The surface this nanobody covers is a short stretch of helix and its neighbouring loops on an Lcl C-terminal domain-containing protein from Xanthomonadaceae. Two alanines form a small nonpolar patch there, bordered by aspartates, glutamines and a serine.

The target sequence: MTTNTSRFTSTQAADGTVETNIDSTTGLQWAAKPLPERVTHQQAIDQCAALDLAGYSDWRLPTRAELLTLVDLTRYDPAIDVEAFPEIKGGWFWSSDLTAWSSASAWCVGFSYGGVSYDRRSSLGFALAVRRAGQ

The starting nanobody: QVQLVESGGGLVQAGGSLRLSCAASGSSSGLNIMGWYRQAPGKQRELVATILDYGFALYADSVKGRFTISRDNAKNTVYLQMNSLKPEDTAVYYCRHKLVRGDIITFYWGQGTQVTVSS

Predicted starting complex, target first:
């Protein structure tokens, strides 16, 4: 018998839909859904910070390392646990990390195949909010 | 330090409108996310709406299409226009400022203003 419940514990909204996932391996809590639209890097930072979700107000844009913990290389298209994150289908997700060579660019993680790239902060990308579980 | 003063609450008939205001005094730096929360008797305080300094707003599903949050940055004031009010909107409404500066998050709350919607 294999149980996947040991890594992610889902929380649910009043209507029963999955609202957040608590990751036991990292101690992080993730929004289950990305922001509704692709946004610039600064908008990703600001709009994650503006979330009030599951009774918490300390949401933020994840680091590249934090996003990479969600990549599941045993899967593809998307390379993520789709039961925990049913609305992530792929695409490039902003991290809070700027590139070392330019503050005008930031790192992204792709959930299609688990890749890493960077892009100009003025470009549009997806964003998935995170907080430290348990505070 | 930031001090918040709400106004505009009161008694209104179902289907009516109210406009809440929350004026902030004091100074702040960093990202300032203004918002409205409400708490009905016996219930947890819940989000109504938040707004960023450049006008991006988020709403609770229960108020979408009926309530509009806005802000006047020059007056450091946030507003909540509440239309098509229902008895279930009855609550104490609280203004909140969330200040984000790096890893530091500071919350300021107003004293609350009562909104009562009669059927």
């Amino acid at each position: 018998m294999t149980t996947n419940t040991s890594r992610f514990t889902s929380t649910q909204a009043a209507d029963g839909t999955v609202e957040t996932n608590i990751d036991s391996t990292t101690g992080l809590q993730w929004a289950a859904k990305p922001l509704p639209e692709r946004v610039t890097h600064q908008q990703a930072i600001d709009q994650c910070a503006a979330l009030d979700l599951a009774g918490y107000s300390d949401w933020r844009l994840p680091t590249r390392a934090e996003l990479l913990t969600l990549v599941d290389l045993t899967r593809y298209d998307p390379a993520i646990d789709v039961e925990a994150f049913p609305e992530i289908k792929g695409g490039w997700f902003w991290s809070s990390d700027l590139t070392a060579w330019s503050s005008a660019s930031a790192w992204c993680v792709g959930f299609s195949y688990g890749g890493v790239s960077y892009d100009r902060r003025s470009s549009l990308g997806f964003a998935l909010a995170v907080r430290r579980a348990g505070q | 330090q930031v001090q918040l003063v709400e106004s505009g609450g009161g008694l209104v008939q179902a289907g009516g409108s109210l406009r809440l205001s929350c004026a902030a005094s004091g100074s702040s730096s960093g990202l300032n996310i203004m918002g409205w929360y409400r708490q009905a008797p016996g219930k947890q305080r819940e989000l109504v709406a938040t707004i960023l300094d450049y006008g991006f707003a988020l709403y609770a599903d229960s108020v979408k299409g009926r309530f509009t949050i806005s802000r006047d940055n020059a007056k450091n004031t946030v507003y909540l226009q509440m239309n098509s009010l229902k008895p279930e909107d009855t609550a104490v409404y609280y203004c909140r400022h969330k200040l984000v500066r790096g890893d530091i998050i500071t919350f300021y709350w107003g004293q609350g203003t009562q909104v009562t919607v009669s059927s």

All structures and outcomes here come from a structural model, so they are plausible predictions that no experiment has checked. Residues are numbered sequentially along each chain, without an antibody numbering scheme.

## Round 1: Reversing a charge

What does Lys98Glu do in CDR3, where the binder's lysine hydrogen-bonds to the backbone of target Ala49 and Ser57?

It is predicted to be harmful, so lysine stays. The variant has no reliable docked position. Glutamate cannot donate hydrogen bonds to backbone carbonyls, and its charge probably suits this acidic surface poorly.

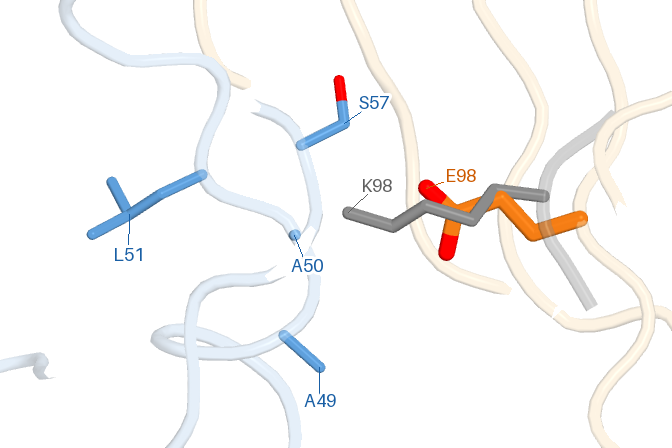
Lys98Glu overlaid on the earlier pose, with the old side chain gray, the new one orange, and target Ala49, Ala50, Leu51 and Ser57 blue. Here and below, any dashes link polar atoms that lie close in one sampled model; the discussion ignores those that don't recur across predictions.

## Round 2: An amide in CDR2

Binder Tyr54 rests against target Asp46. How does Tyr54Asn fare?

The mutation is predicted to destabilize the complex and is dropped. The nanobody's placement becomes uncertain, perhaps because asparagine is too short to reach the helix.

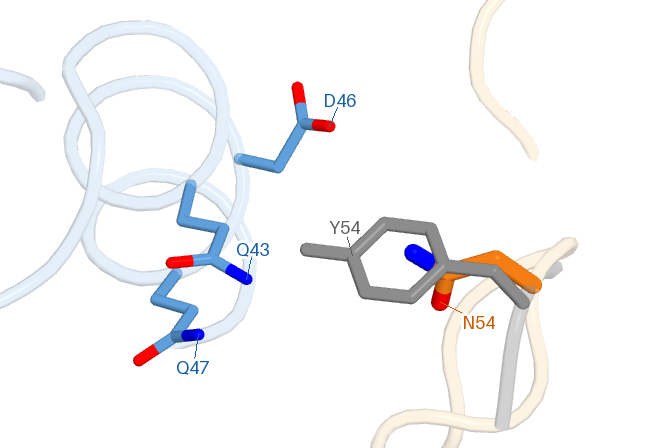
Tyr54Asn beside target Gln43, Asp46 and Gln47.

## Round 3: An unbranched side chain

What about Leu58Met, at a binder position touching target Ala50 and Leu51?

This is predicted to be helpful and becomes the best design so far. Methionine keeps only the Ala50 contact. Its flexibility may allow an easier fit, though the contacts alone don't explain the gain.

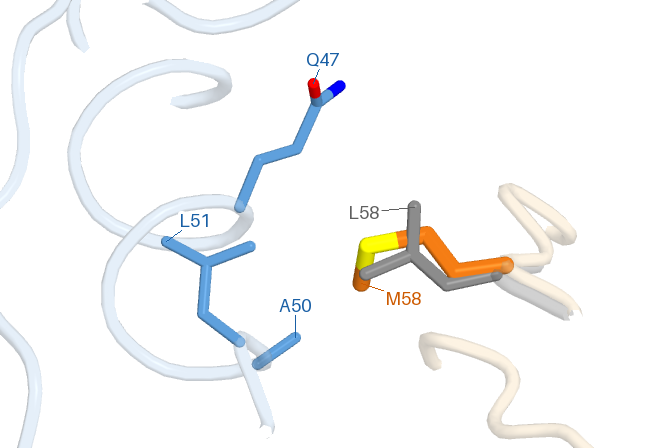
Leu58Met with target Gln47, Ala50 and Leu51.

## Round 4: Two CDR3 positions

Binder Arg96 forms a salt bridge with target Asp52 and a hydrogen bond with target Ser57, which binder Phe107 also touches. What follows from Arg96Glu plus Phe107Ile?

The pair is predicted to destabilize the complex severely, and neither is kept. No dependable pose emerges. Repulsion between glutamate and Asp52 is a likely contributor, but the two effects can't be separated.

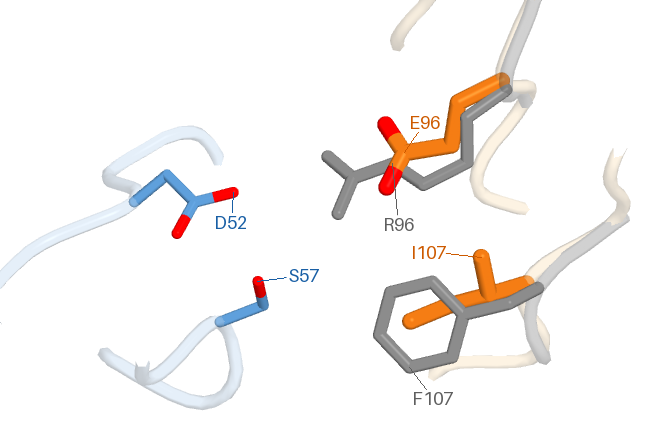
Arg96Glu and Phe107Ile overlaid on the earlier pose, near target Asp52 and Ser57.

## Round 5: A pair of histidines

Binder Phe56 lies against target Gln47, while Lys98 holds the target backbone and leans on Ser57. How do Phe56His and Lys98His do together?

They are predicted to be very harmful and are discarded. The model cannot place this variant with confidence. Histidine is more polar than phenylalanine and lacks lysine's reach and steady charge, so either mutation could be responsible.

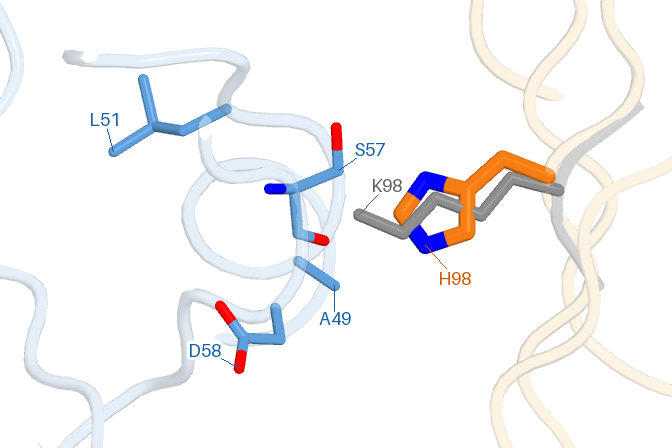
Lys98His among target Ala49, Leu51, Ser57 and Asp58.

## Round 6: The CDR2 aromatics

Binder Tyr54 now only grazes target Gln43, Asp46 and Gln47, and Phe56 still covers Gln47. What happens with Tyr54Phe and Phe56Leu?

A large destabilization is predicted, so both original residues remain. The resulting interface is uncertain. Losing the hydroxyl at 54, the flat ring at 56, or both may spoil the fit against this polar side of the helix.

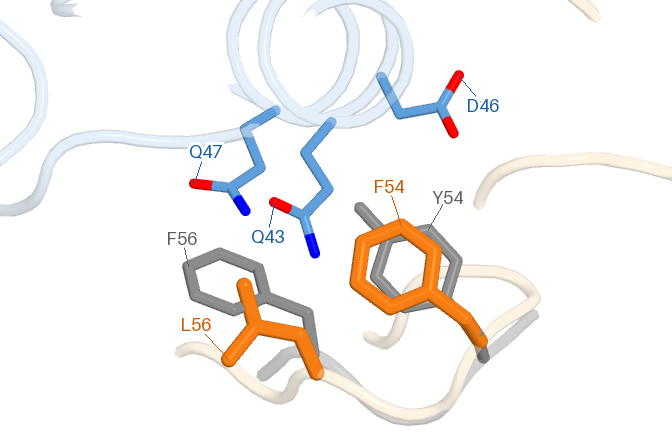
Tyr54Phe and Phe56Leu facing target Gln43, Asp46 and Gln47.

## Round 7: A polar residue at 107

How does the complex respond when Phe107Gln replaces the binder ring resting on target Ser57?

The mutation is predicted to be harmful and is left behind. Glutamine hydrogen-bonds to Ser57, and binder Lys98 gains a bond to the backbone of target Leu51. However, Ser57 loses its hydrogen bond from Arg96 and its packing with Lys98. The new bonds apparently don't repay what they displace.

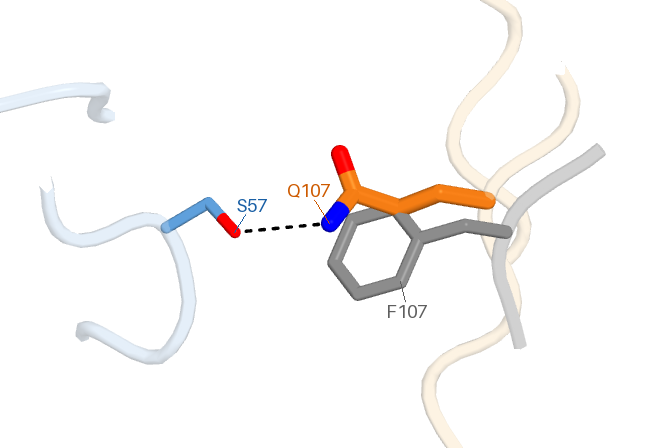
Phe107Gln next to target Ser57.

## Round 8: Leucine at 50

Binder Thr50 makes only glancing contact with target Ala50. Does Thr50Leu change anything?

It is predicted to stabilize the complex and joins Met58 in the best design so far. Leucine itself just brushes target Ala50 and Asp52. Around it, binder Tyr54 gains a hydrogen bond to target Gln47, Met58 shifts from target Ala50 to Leu51, and binder Ile33 leaves target Ala49. The benefit may come from this resettling.

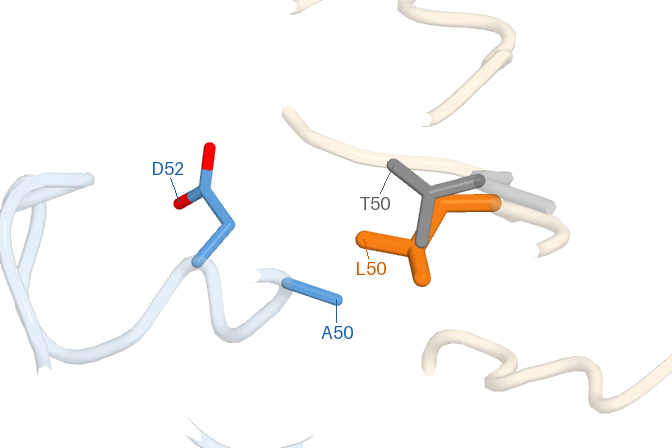
Thr50Leu near target Ala50 and Asp52.

## Round 9: Glycine in CDR3

Binder Lys98 still bonds to the backbone of target Ala49 and Ser57. What is the effect of Lys98Gly?

The prediction is that it is very harmful, and lysine is retained. No trustworthy docking remains, probably because glycine has no side chain to span those two sites and may also loosen the binder's backbone.

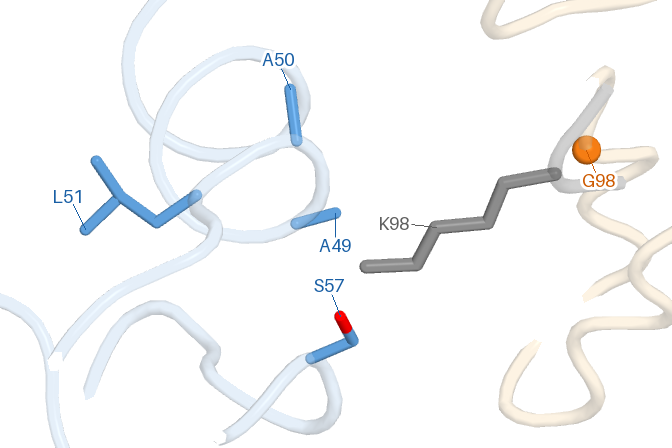
Lys98Gly overlaid on the earlier pose, with target Ala49, Ala50, Leu51 and Ser57.

## Round 10: Tyrosine at 50

With binder Leu50 lightly touching target Ala50 and Asp52, what does Leu50Tyr bring?

Tyrosine is predicted to be helpful and is carried forward. It sits against Ala50, although binder Leu52 loses contact with target Gln47, and Met58 with target Leu51. The larger ring plausibly fills space that threonine and leucine leave open.

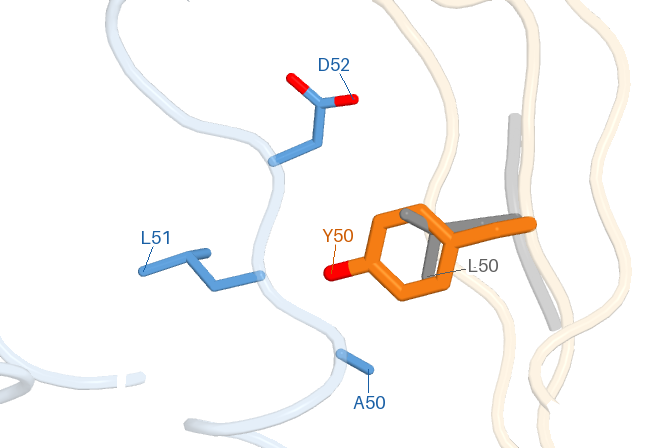
Leu50Tyr with target Ala50, Leu51 and Asp52.

## Round 11: Moving a positive charge

Binder Leu31 lies on target Asp46, and Lys98 bridges target Ala49 and Ser57. What comes of Leu31Arg with Lys98Ala?

Together they are predicted to destabilize the complex greatly, and both are set aside. The pose is unresolved. Losing lysine's hydrogen bonds could be explanation enough, so this says little about arginine at 31.

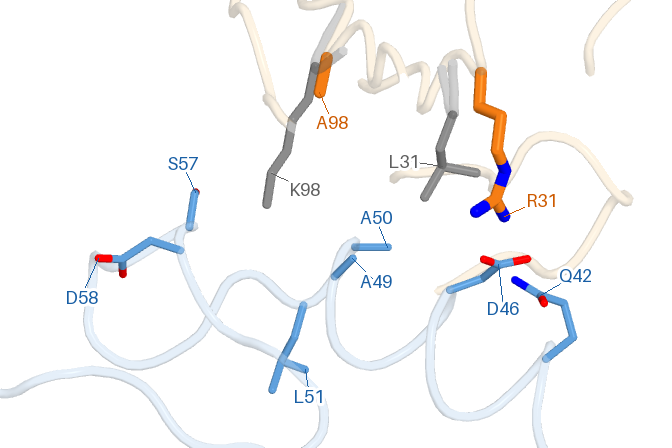
Leu31Arg and Lys98Ala overlaid on the earlier pose, with target residues including Asp46, Ala49 and Ser57.

## Round 12: A ring at 98

How does Lys98Tyr fare in place of the binder's link to the backbone of target Ala49 and Ser57?

It is predicted to be very harmful, leaving the best design so far unchanged. The model finds no convincing arrangement. Tyrosine's hydroxyl can donate one hydrogen bond, but it probably cannot stand in for a flexible, charged group able to donate several.

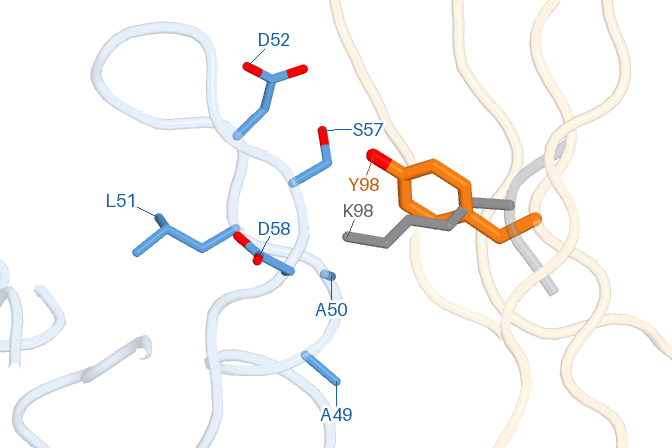
Lys98Tyr overlaid on the earlier pose, with target residues including Ala49, Asp52, Ser57 and Asp58.

## Round 13: Proline in CDR1

Binder Ser29 has no consistent contact with the target. Does Ser29Pro matter?

It is predicted to be harmless but offers no clear gain, so serine stays. Proline makes no lasting contact either, and the loop seems to tolerate its stiffness.

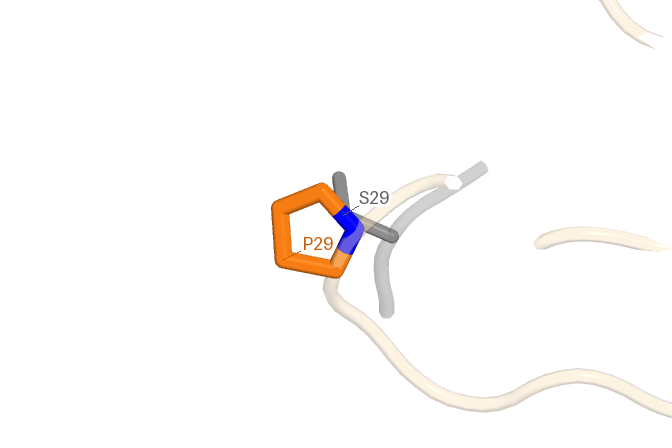
Ser29Pro, with no target residue close enough to show.

## Round 14: Two smaller side chains

Binder Ile33 and Tyr50 both press against target Ala50. What do Ile33Val and Tyr50Leu do together?

The combination is predicted to destabilize the complex and is not adopted. Valine keeps its contact, but leucine only skims target Ala50 and Asp52, and Lys98 no longer leans on target Ser57. Given round 10, losing the tyrosine is the likelier cause.

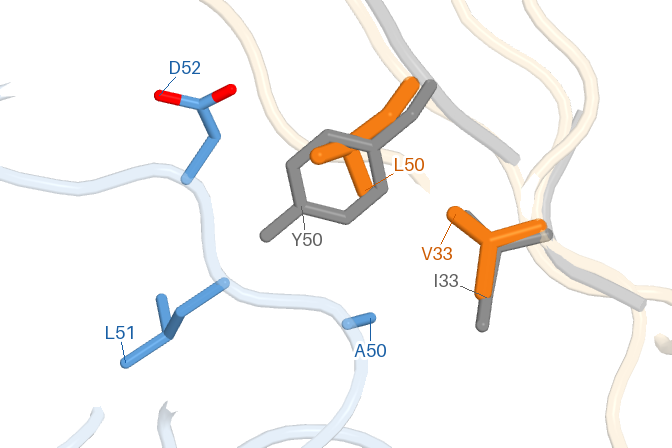
Ile33Val and Tyr50Leu near target Ala50, Leu51 and Asp52.

## Round 15: Pairing CDR1 and CDR3

Binder Ile33 touches target Ala50, while binder Leu99 has no regular partner on the target. What about Ile33Val with Leu99Asn?

This pair is predicted to stabilize the complex, and both are kept. Valine still meets Ala50, asparagine makes no steady target contact, and binder Leu31 now also reaches target Ala49. The loops may settle differently, but neither mutation can be credited alone.

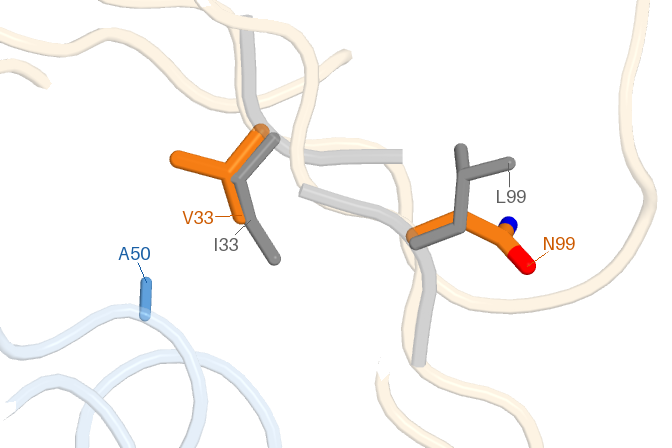
Ile33Val and Leu99Asn, with target Ala50.

## What this target wants

The best design overall comes from round 15 and carries Ile33Val, Thr50Tyr, Leu58Met and Leu99Asn. Relative to the start, these are predicted to stabilize the complex greatly, with a confidently modelled interface.

Its sequence: QVQLVESGGGLVQAGGSLRLSCAASGSSSGLNVMGWYRQAPGKQRELVAYILDYGFAMYADSVKGRFTISRDNAKNTVYLQMNSLKPEDTAVYYCRHKNVRGDIITFYWGQGTQVTVSS

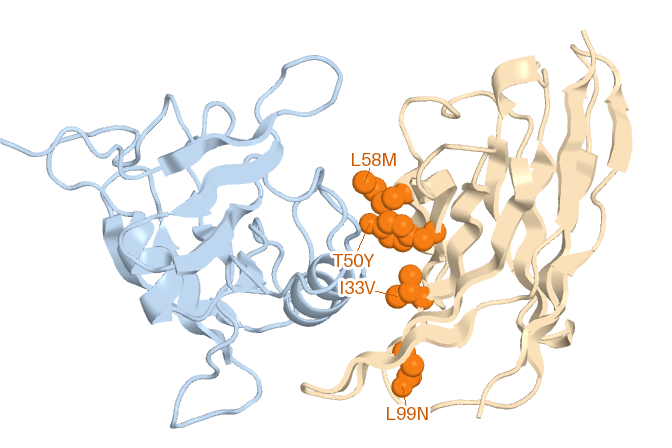
The final complex, with the target pale blue, the binder pale orange and the side chains that differ from the start as orange spheres.

The predictions favor lysine at binder position 98, bonding to the backbone of target Ala49 and Ser57. They also favor keeping Arg96 and Phe107 around Ser57, although arginine is never varied alone and its initial salt bridge is absent from the final model.

Over the target's alanines, they favor nonpolar packing from binder Leu31, Val33 and Leu52, with tyrosine preferred to leucine or threonine at 50. At target Gln47, the preferred partners are aromatic: Tyr54 for a hydrogen bond and Phe56 for packing. Methionine is favored over leucine at binder position 58, though it ends without a steady target contact.

Binder Tyr37 and Leu47 meet target Asp52, and binder Ile105 meets target Asp58, but their importance is untested. So is the possible repulsion between binder Asp61 and target Asp15.

The predictions argue against replacing Lys98, pointing glutamates at this acidic surface, or trading the interface's aromatic rings for smaller side chains, even when the trade adds a hydrogen bond.